# Fitting a nanobody to the acidic helices of a DUF1492 protein

An aspartate sat in the middle of the site, on a helical surface crowded with other acidic side chains. The target was a DUF1492 domain-containing protein, possibly represented here by a single domain, and the binder was a nanobody.

Target sequence: MTAKEYLNQLIAMDNAINRKQQRLATLRDVAMNTTPNYADEAVQRTREKNPLENIMSKIVDLDREIDEDIDALVDFKAEVWEKLDKIADERYKRILWLRYADRKTWRYIAIALELNFTIRYIHKMHLKALAELDKII

Starting nanobody: EVQLVESGGGLVQPGGSLRLSCAASGFSFSYFSMSWVRQAPGKGLEWVATISPSGFLTDYVDSVKGRFTISRDNAKKSLYLQMNSLRAEDTAVYYCAKTTLVRLRIYSRGQGTLVTVSS

The predicted pose of the binder on its target:
């Protein structure tokens, strides 16, 4: 596994969480549009799961999944931080953290490292930072 | 659904060694921290060791430091505990658990494997 593949796992986890949060919002919207008459007493007695009960169950399960995934992302970031901390050059450490953990743009990173660096030079430093992390992973 | 299946327990004399294994399925194994927890007869659950998603960070309860080694193989979706210099006080049912690292939370655990240390 390359350093870039390793760090891209943070992005993949964050994107997966965002997709689940969007799905949760959709399910909540559907639940809000379901009236009590839809779950009348005859349908409720079948215990075949009225539509509102099914939607609410999915909401609870998905909310729990999101909580677990967020906890996993926190743990993964802690591990990434400890690996990056082994990189001697603080600029390489900061570039990788800002880009992959904090999801910042290259423009933001150029400004954060203070304007002695062009965006072209920051891309060059990014490649060198990945090379340093490749030695560690 | 999350499944965790422990193996490798047994009877061993004090000073002996055992290697526990855990086969995981039903979740993205490589994304989660994993732990071993144990329950001695008549006692509550005790945390033993935790390993981070890639295996880079490990932590242990003080009573097993230097004797136990937690490891994982993400390609095989497997968790391991190498137990050396076993003592009678290590006698317990050992559980593989899907957990957090920073604040120990247990999401799932297996059925456990019994380790008995006696002369």
């Amino acid at each position: 596994m390359t350093a870039k593949e390793y760090l891209n796992q943070l992005i993949a986890m964050d994107n997966a969480i965002n997709r689940k949060q969007q799905r949760l919002a959709t399910l909540r919207d559907v639940a809000m549009n379901t009236t009590p008459n839809y779950a009348d007493e005859a349908v409720q007695r079948t215990r075949e799961k009225n539509p509102l009960e099914n939607i609410m169950s999915k909401i609870v399960d998905l909310d729990r999944e999101i909580d677990e995934d967020i906890d996993a992302l926190v743990d993964f970031k802690a591990e990434v931080w400890e690996k990056l901390d082994k990189i001697a050059d603080e600029r390489y450490k900061r570039i990788l953290w800002l880009r992959y953990a904090d999801r910042k743009t290259w423009r933001y990173i150029a400004i954060a490292l203070e304007l002695n660096f062009t965006i072209r030079y920051i891309h060059k430093m990014h490649l060198k930072a990945l090379a340093e992390l490749d030695k560690i992973i | 659904e999350v499944q965790l299946v422990e193996s490798g327990g047994g009877l061993v004399q004090p000073g002996g060694s055992l290697r526990l294994s855990c086969a995981a399925s039903g979740f993205s194994f490589s994304y989660f921290s994993m732990s071993w927890v144990r329950q001695a007869p008549g006692k509550g659950l005790e945390w033993v060791a935790t390993i981070s998603p890639s295996g880079f960070l490990t932590d242990y309860v003080d009573s097993v430091k230097g004797r136990f080694t937690i490891s994982r193989d993400n390609a095989k979706k497997s968790l391991y505990l190498q137990m050396n210099s076993l003592r009678a006080e290590d006698t317990a049912v050992y559980y593989c658990a899907k957990t957090t690292l920073v604040r120990l939370r247990i999401y799932s655990r297996g059925q456990g494997t019994l380790v008995t240390v006696s002369s």

All structures were computed, as was every judgment of whether binding rose, fell or held steady; nothing was measured. Numbering runs sequentially along each chain and follows no antibody scheme.

That aspartate, Asp75, initially accepted hydrogen bonds from the nanobody's CDR1 and CDR3 loops, while CDR2 lay against target Phe76 and Glu79. Each mutant was built on and compared with the template, meaning the best design up to that point.

## The loops around Asp75 and Glu79

The first substitution, V102P, replaced a CDR3 valine that rested against target Val74 and hydrogen-bonded to Asp75 through its backbone. Its predicted consequence for complex formation was a large loss. The mutant could not be placed reliably, but proline lacks an amide hydrogen, so losing the backbone bond was a likely cause.

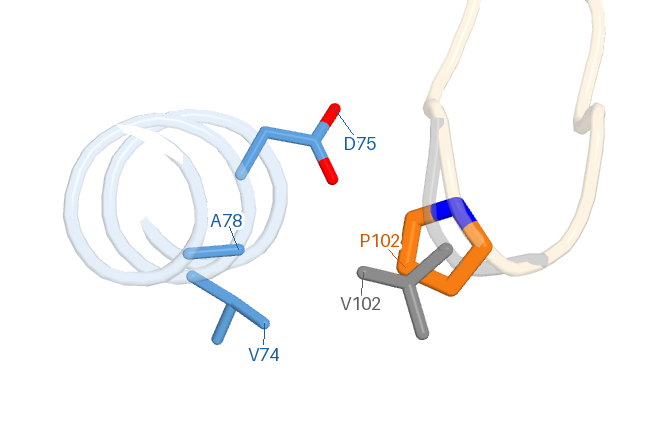
V102P overlaid on the template's pose, with the old side chain gray, the new one orange, and target Val74, Asp75 and Ala78 blue. Dashes in these pictures mark polar contacts in a single prediction; the description keeps to bonds found in a majority of the models.

The next mutant combined S52R in CDR2 with L101N and R105H in CDR3. On the target, Ser52 had hydrogen-bonded to Glu79, Leu101 had held Asp75 by packing and a backbone bond, and Arg105 had formed a salt bridge with Asp71. In this binder, the substitutions were predicted to reduce binding sharply. No dependable structure emerged; crowding at position 52 or a lost charge at 105 might have contributed.

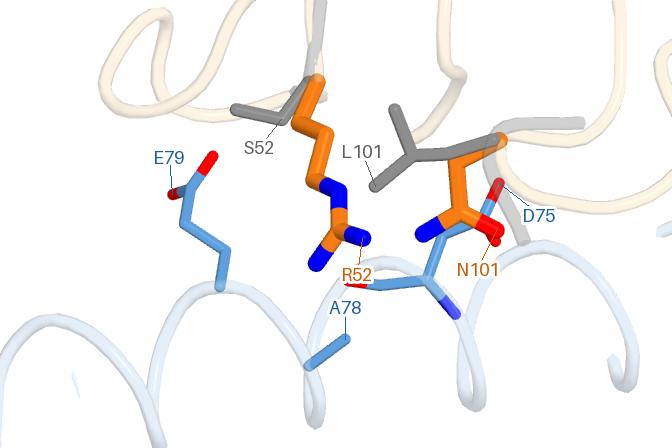
S52R and L101N overlaid on the template's pose, near target Asp75, Ala78 and Glu79.

S54G and L57H in CDR2 came with V102Y. Ser54 had hydrogen-bonded to target Glu79, Leu57 had touched Glu79 and Glu82, and Val102 had engaged Val74 and Asp75. Against the template, modelled binding was weaker. The mutant's position was uncertain, so the missing serine hydroxyl was only one possible explanation.

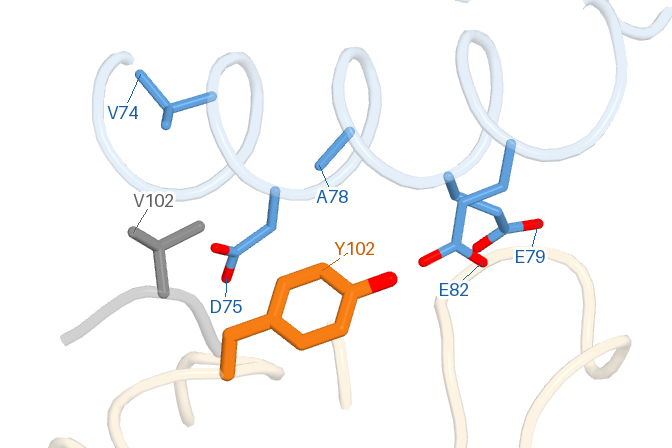
V102Y with target Val74, Asp75, Ala78, Glu79 and Glu82.

S33Y and T100N altered a CDR1 serine hydrogen-bonded to target Asp75 and a CDR3 threonine lying against Asp71. With these swapped in, the nanobody ended up a far weaker predicted binder. It had no convincing placement, perhaps because larger side chains did not fit so close to the helix.

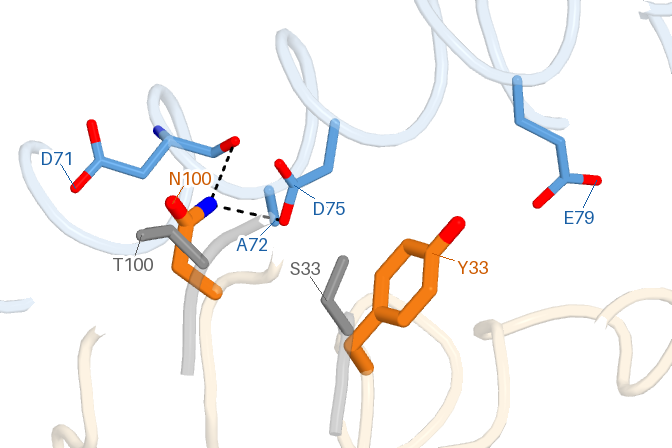
S33Y and T100N beside target Asp71, Ala72, Asp75 and Glu79.

## CDR3 and CDR1 along the acidic stretch

L101M and Y107F both fell in CDR3. Leu101 had contacted target Asp75, while Tyr107 had leaned on Glu68 and Asp71 and hydrogen-bonded to the latter. The computed effect on binding was a gain, and this mutant replaced the starting design as the template.

Met101 kept the backbone bond to Asp75, Phe107 touched only Glu68, and binder Arg105 gained a salt bridge with target Asp67. Removing the tyrosine hydroxyl may have let the loop settle differently, although neither substitution was tested alone.

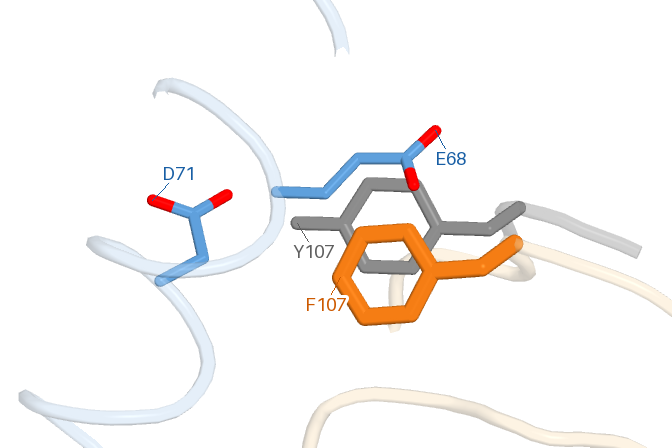
Y107F next to target Glu68 and Asp71.

S33K put lysine in place of the serine that hydrogen-bonded to target Asp75. In this binder, it greatly reduced predicted binding. No trustworthy complex resulted, despite the positive charge offered to an acidic surface. As with tyrosine earlier, there was probably too little room.

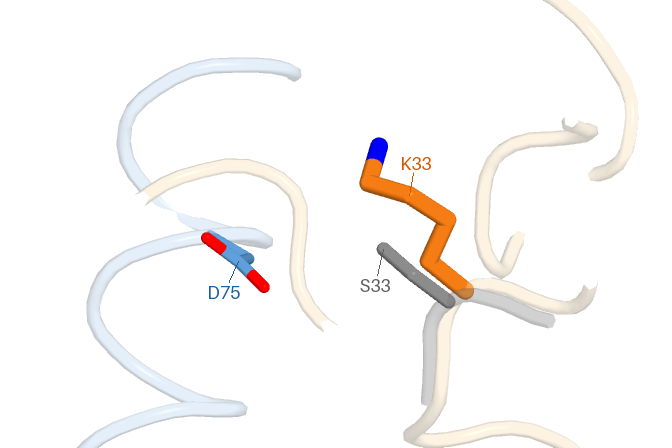
S33K with target Asp75.

T100S removed a methyl group from the threonine resting on target Asp71. Compared with the template, the mutant was predicted to bind far more strongly, and it became the new template.

Ser100 now hydrogen-bonded to Asp75. Elsewhere, the backbone of binder Ser30 bonded to target Gln9, and binder Val102 and Arg103 met Val74 and Asp71, respectively. The smaller side chain plausibly freed the hydroxyl to turn toward Asp75 and let the loops sit closer.

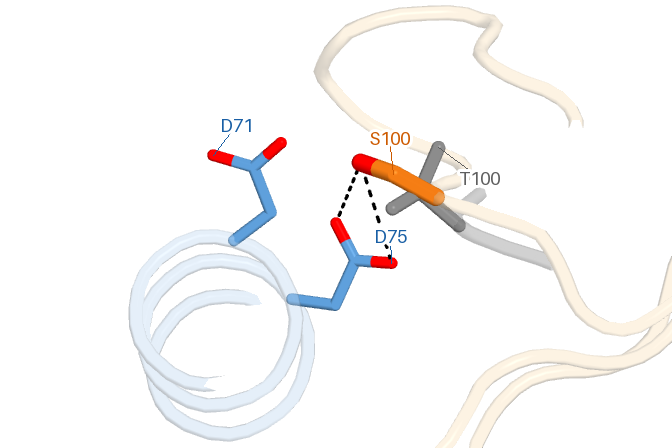
T100S alongside target Asp71 and Asp75.

Y31W, S54D and S100R spanned all three loops. Tyr31 had covered target Gln9 and Met13, while Ser54 and Ser100 had hydrogen-bonded to Glu79 and Asp75, respectively. The expected consequence for complex formation was a heavy loss. Without a reliable structure the cause remained open, but Asp54 could have repelled Glu79, and Arg100 could have been too bulky.

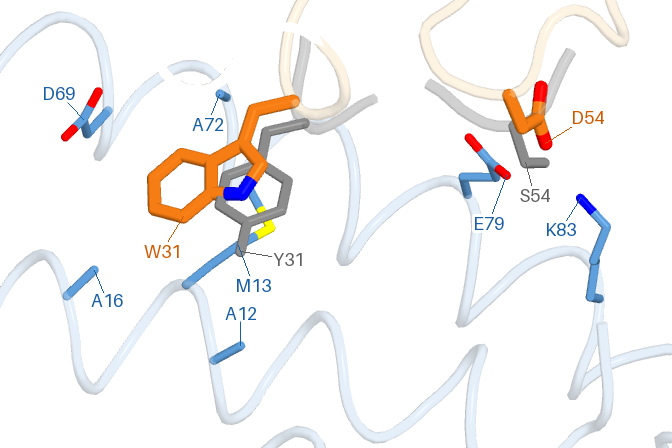
Y31W and S54D among target residues including Met13, Ala16, Glu79 and Lys83.

F32R, F56A and S100Q replaced two aromatic rings and the serine bonded to target Asp75. Phe32 in CDR1 had lain on Glu68 and Ala72, and Phe56 in CDR2 on Glu79, Glu82, Lys83 and Lys86. Together, the substitutions cut modelled binding severely. The geometry was unresolved, leaving lost ring packing and crowding at position 100 as possible reasons.

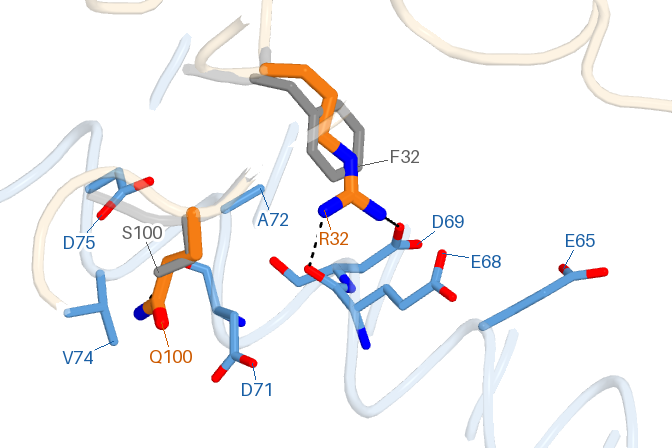
F32R and S100Q near target residues including Glu68, Asp71, Ala72 and Asp75.

F32L, S100H and M101N again changed the ring over target Glu68 and Ala72, along with residues that bonded to Asp75 through a hydroxyl (Ser100) and the backbone (Met101). Relative to the template, predicted binding was much weaker. No credible arrangement was found. Enlarging position 100 had repeatedly accompanied losses, though always alongside other substitutions.

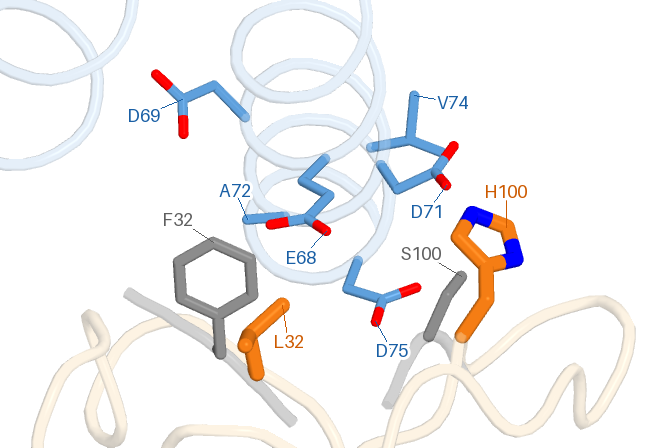
F32L and S100H with target residues including Glu68, Ala72 and Asp75.

V102R changed the valine that touched target Val74 and Asp75 and gave the latter a backbone hydrogen bond. With arginine swapped in, the nanobody ended up a weaker predicted binder.

Arg102 kept the backbone bond but lay against Asp75 and Ala78, leaving Val74, and binder Phe56 lost contact with target Glu82. A compact nonpolar side chain seemed to suit this spot, which also fitted the proline and tyrosine mutants, provided the backbone amide had to stay available.

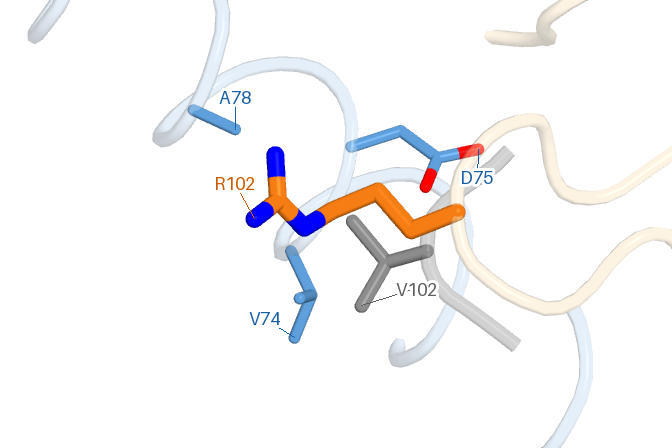
V102R beside target Val74, Asp75 and Ala78.

## CDR2 over Phe76 and Glu79

P53N replaced the proline that sat against target Phe76. The predicted result was a gain in binding, and the substitution was carried forward.

Asn53 still touched Phe76. Binder Phe56 now reached target Met1 and Tyr6, and binder Phe32 reached Asp69. In exchange, Ser33 lost its hydrogen bond to Asp75, while Glu79 lost packing from Ser52 and its backbone bond with Ser54. Releasing proline's constraint may have permitted better packing overall. The hydrogen bond from Ser33 thus appeared dispensable, supporting size as the issue at that position.

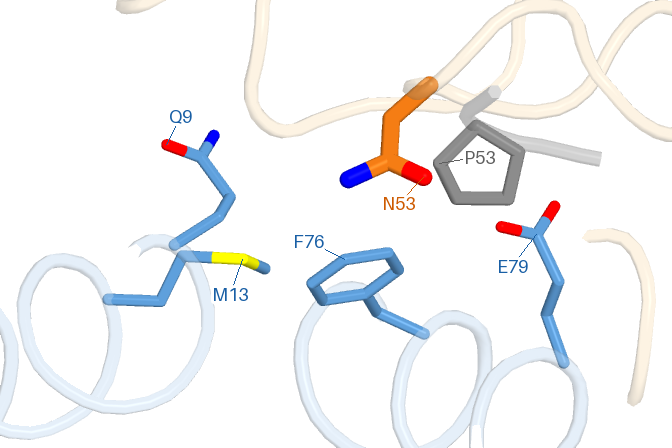
P53N with target Gln9, Met13, Phe76 and Glu79.

L57I moved the branch point of a side chain resting on target Glu79. In this binder, it left computed binding about the same and was not kept. Ile57 made the same contact, suggesting that either shape served.

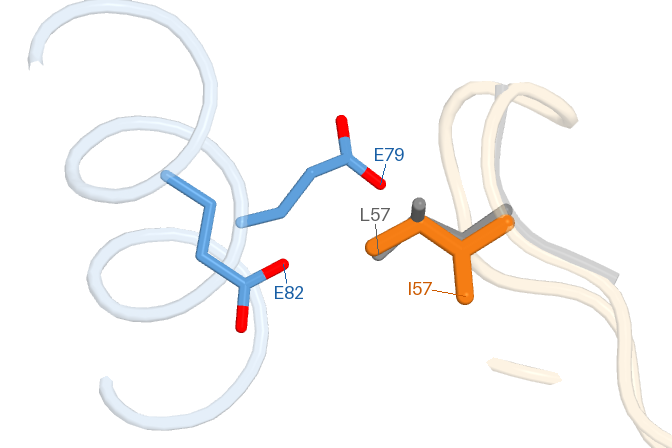
L57I near target Glu79 and Glu82.

S54K exchanged the serine hydrogen-bonded to target Glu79 for a long, positive side chain. Against the template, the mutant was far weaker in predicted binding.

Lys54 did not pair with Glu79, instead hydrogen-bonding to target Gln9 and lying against Gln9 and Phe76. Binder Ser30 lost its bond to Gln9, and Phe56 lost contact with target Ile137. Together with the glycine and aspartate mutants, this suggested a preference for a small, neutral hydrogen-bond donor.

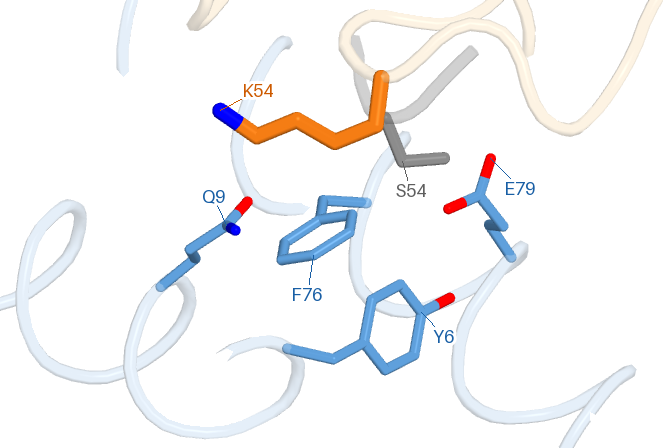
S54K among target Tyr6, Gln9, Phe76 and Glu79.

## The edges near Val74 and Met1

R103Y replaced a CDR3 arginine that by now formed a salt bridge with target Asp71. With tyrosine swapped in, the nanobody was expected to bind much like the template, which stayed unchanged. Tyr103 lay across Asp71 and Val74, so added packing may have offset the lost charge pair.

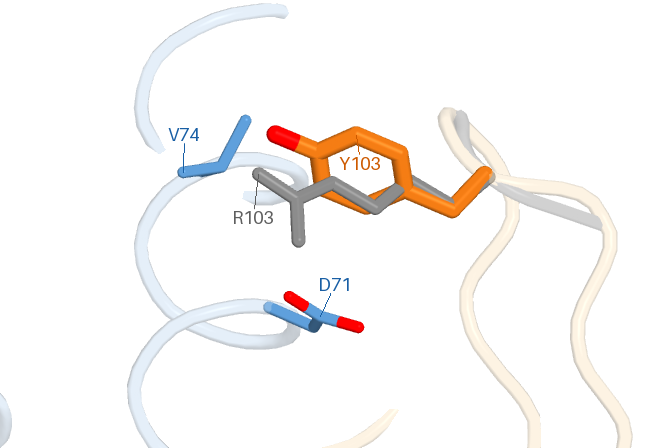
R103Y beside target Asp71 and Val74.

Another mutant joined R103Y with F56L and L104K. Arg103 had paired with target Asp71, Phe56 had nestled among Met1, Tyr6, Lys83 and Ile137, and Leu104 in CDR3 had made no lasting target contact. The modelled consequence for complex formation was a gain, and all three substitutions were kept.

Leu56 retained the same neighbours, Tyr103 again covered Asp71 and Val74, and Lys104 found no steady partner, so the contacts did not explain the gain. Since R103Y alone had been neutral, a better fit at position 56 or long-range attraction between Lys104 and the acidic surface might have contributed.

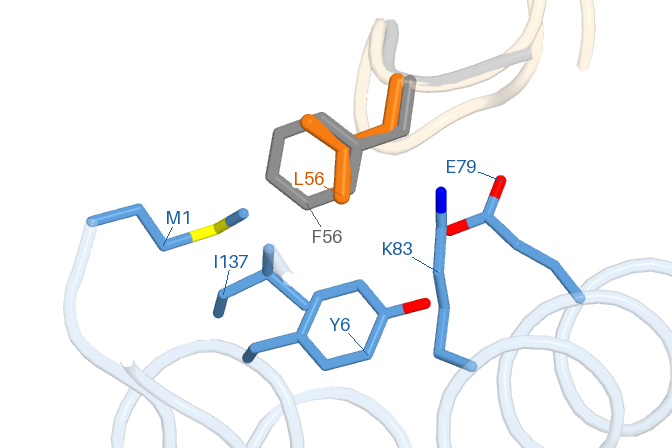
F56L with target Met1, Tyr6, Glu79, Lys83 and Ile137.

## The interface as a whole

That mutant was the best design overall. It carried P53N, F56L, T100S, L101M, R103Y, L104K and Y107F, had a confidently modelled interface, and was predicted to bind far better than the starting nanobody.

Final nanobody: EVQLVESGGGLVQPGGSLRLSCAASGFSFSYFSMSWVRQAPGKGLEWVATISNSGLLTDYVDSVKGRFTISRDNAKKSLYLQMNSLRAEDTAVYYCAKTSMVYKRIFSRGQGTLVTVSS

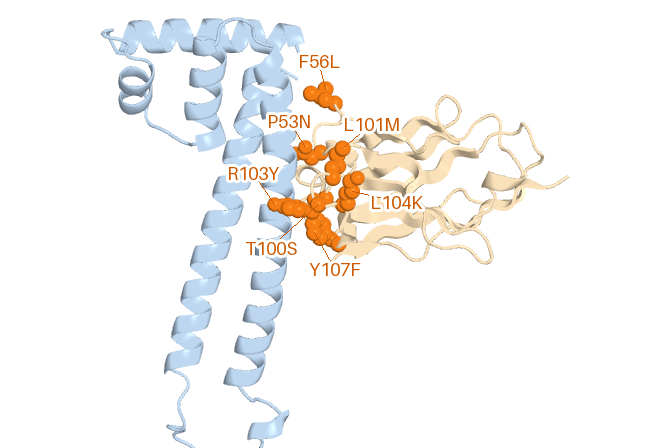
The final complex, with the target pale blue, the binder pale orange, and side chains that differ from the start as orange spheres.

The predictions favored a binder that surrounded target Asp75 with hydrogen-bond donors: the small hydroxyl side chain of Ser100 and the backbone at positions 101 and 102, with a compact valine at 102. Ser52 and Ser54 served target Glu79 similarly. Salt bridges lay farther along the acidic stretch, from binder Lys98 to Glu68 and from Arg105 to Asp67 and Asp71.

Around this polar centre, the favored design used aromatic or nonpolar side chains: Tyr31 over target Met13, Phe32 over Ala72, Phe107 over Glu68, and Leu56 among Met1, Tyr6 and Ile137. Asparagine was preferred to proline at binder position 53, while 57 accepted leucine or isoleucine and 103 accepted arginine or tyrosine.

The predictions argued against proline or arginine at 102, long side chains at 33 and 54, and, on the evidence of combined substitutions, bulky residues at 100. Even on this acidic target, adding positive charge where a small residue already fitted lowered predicted binding.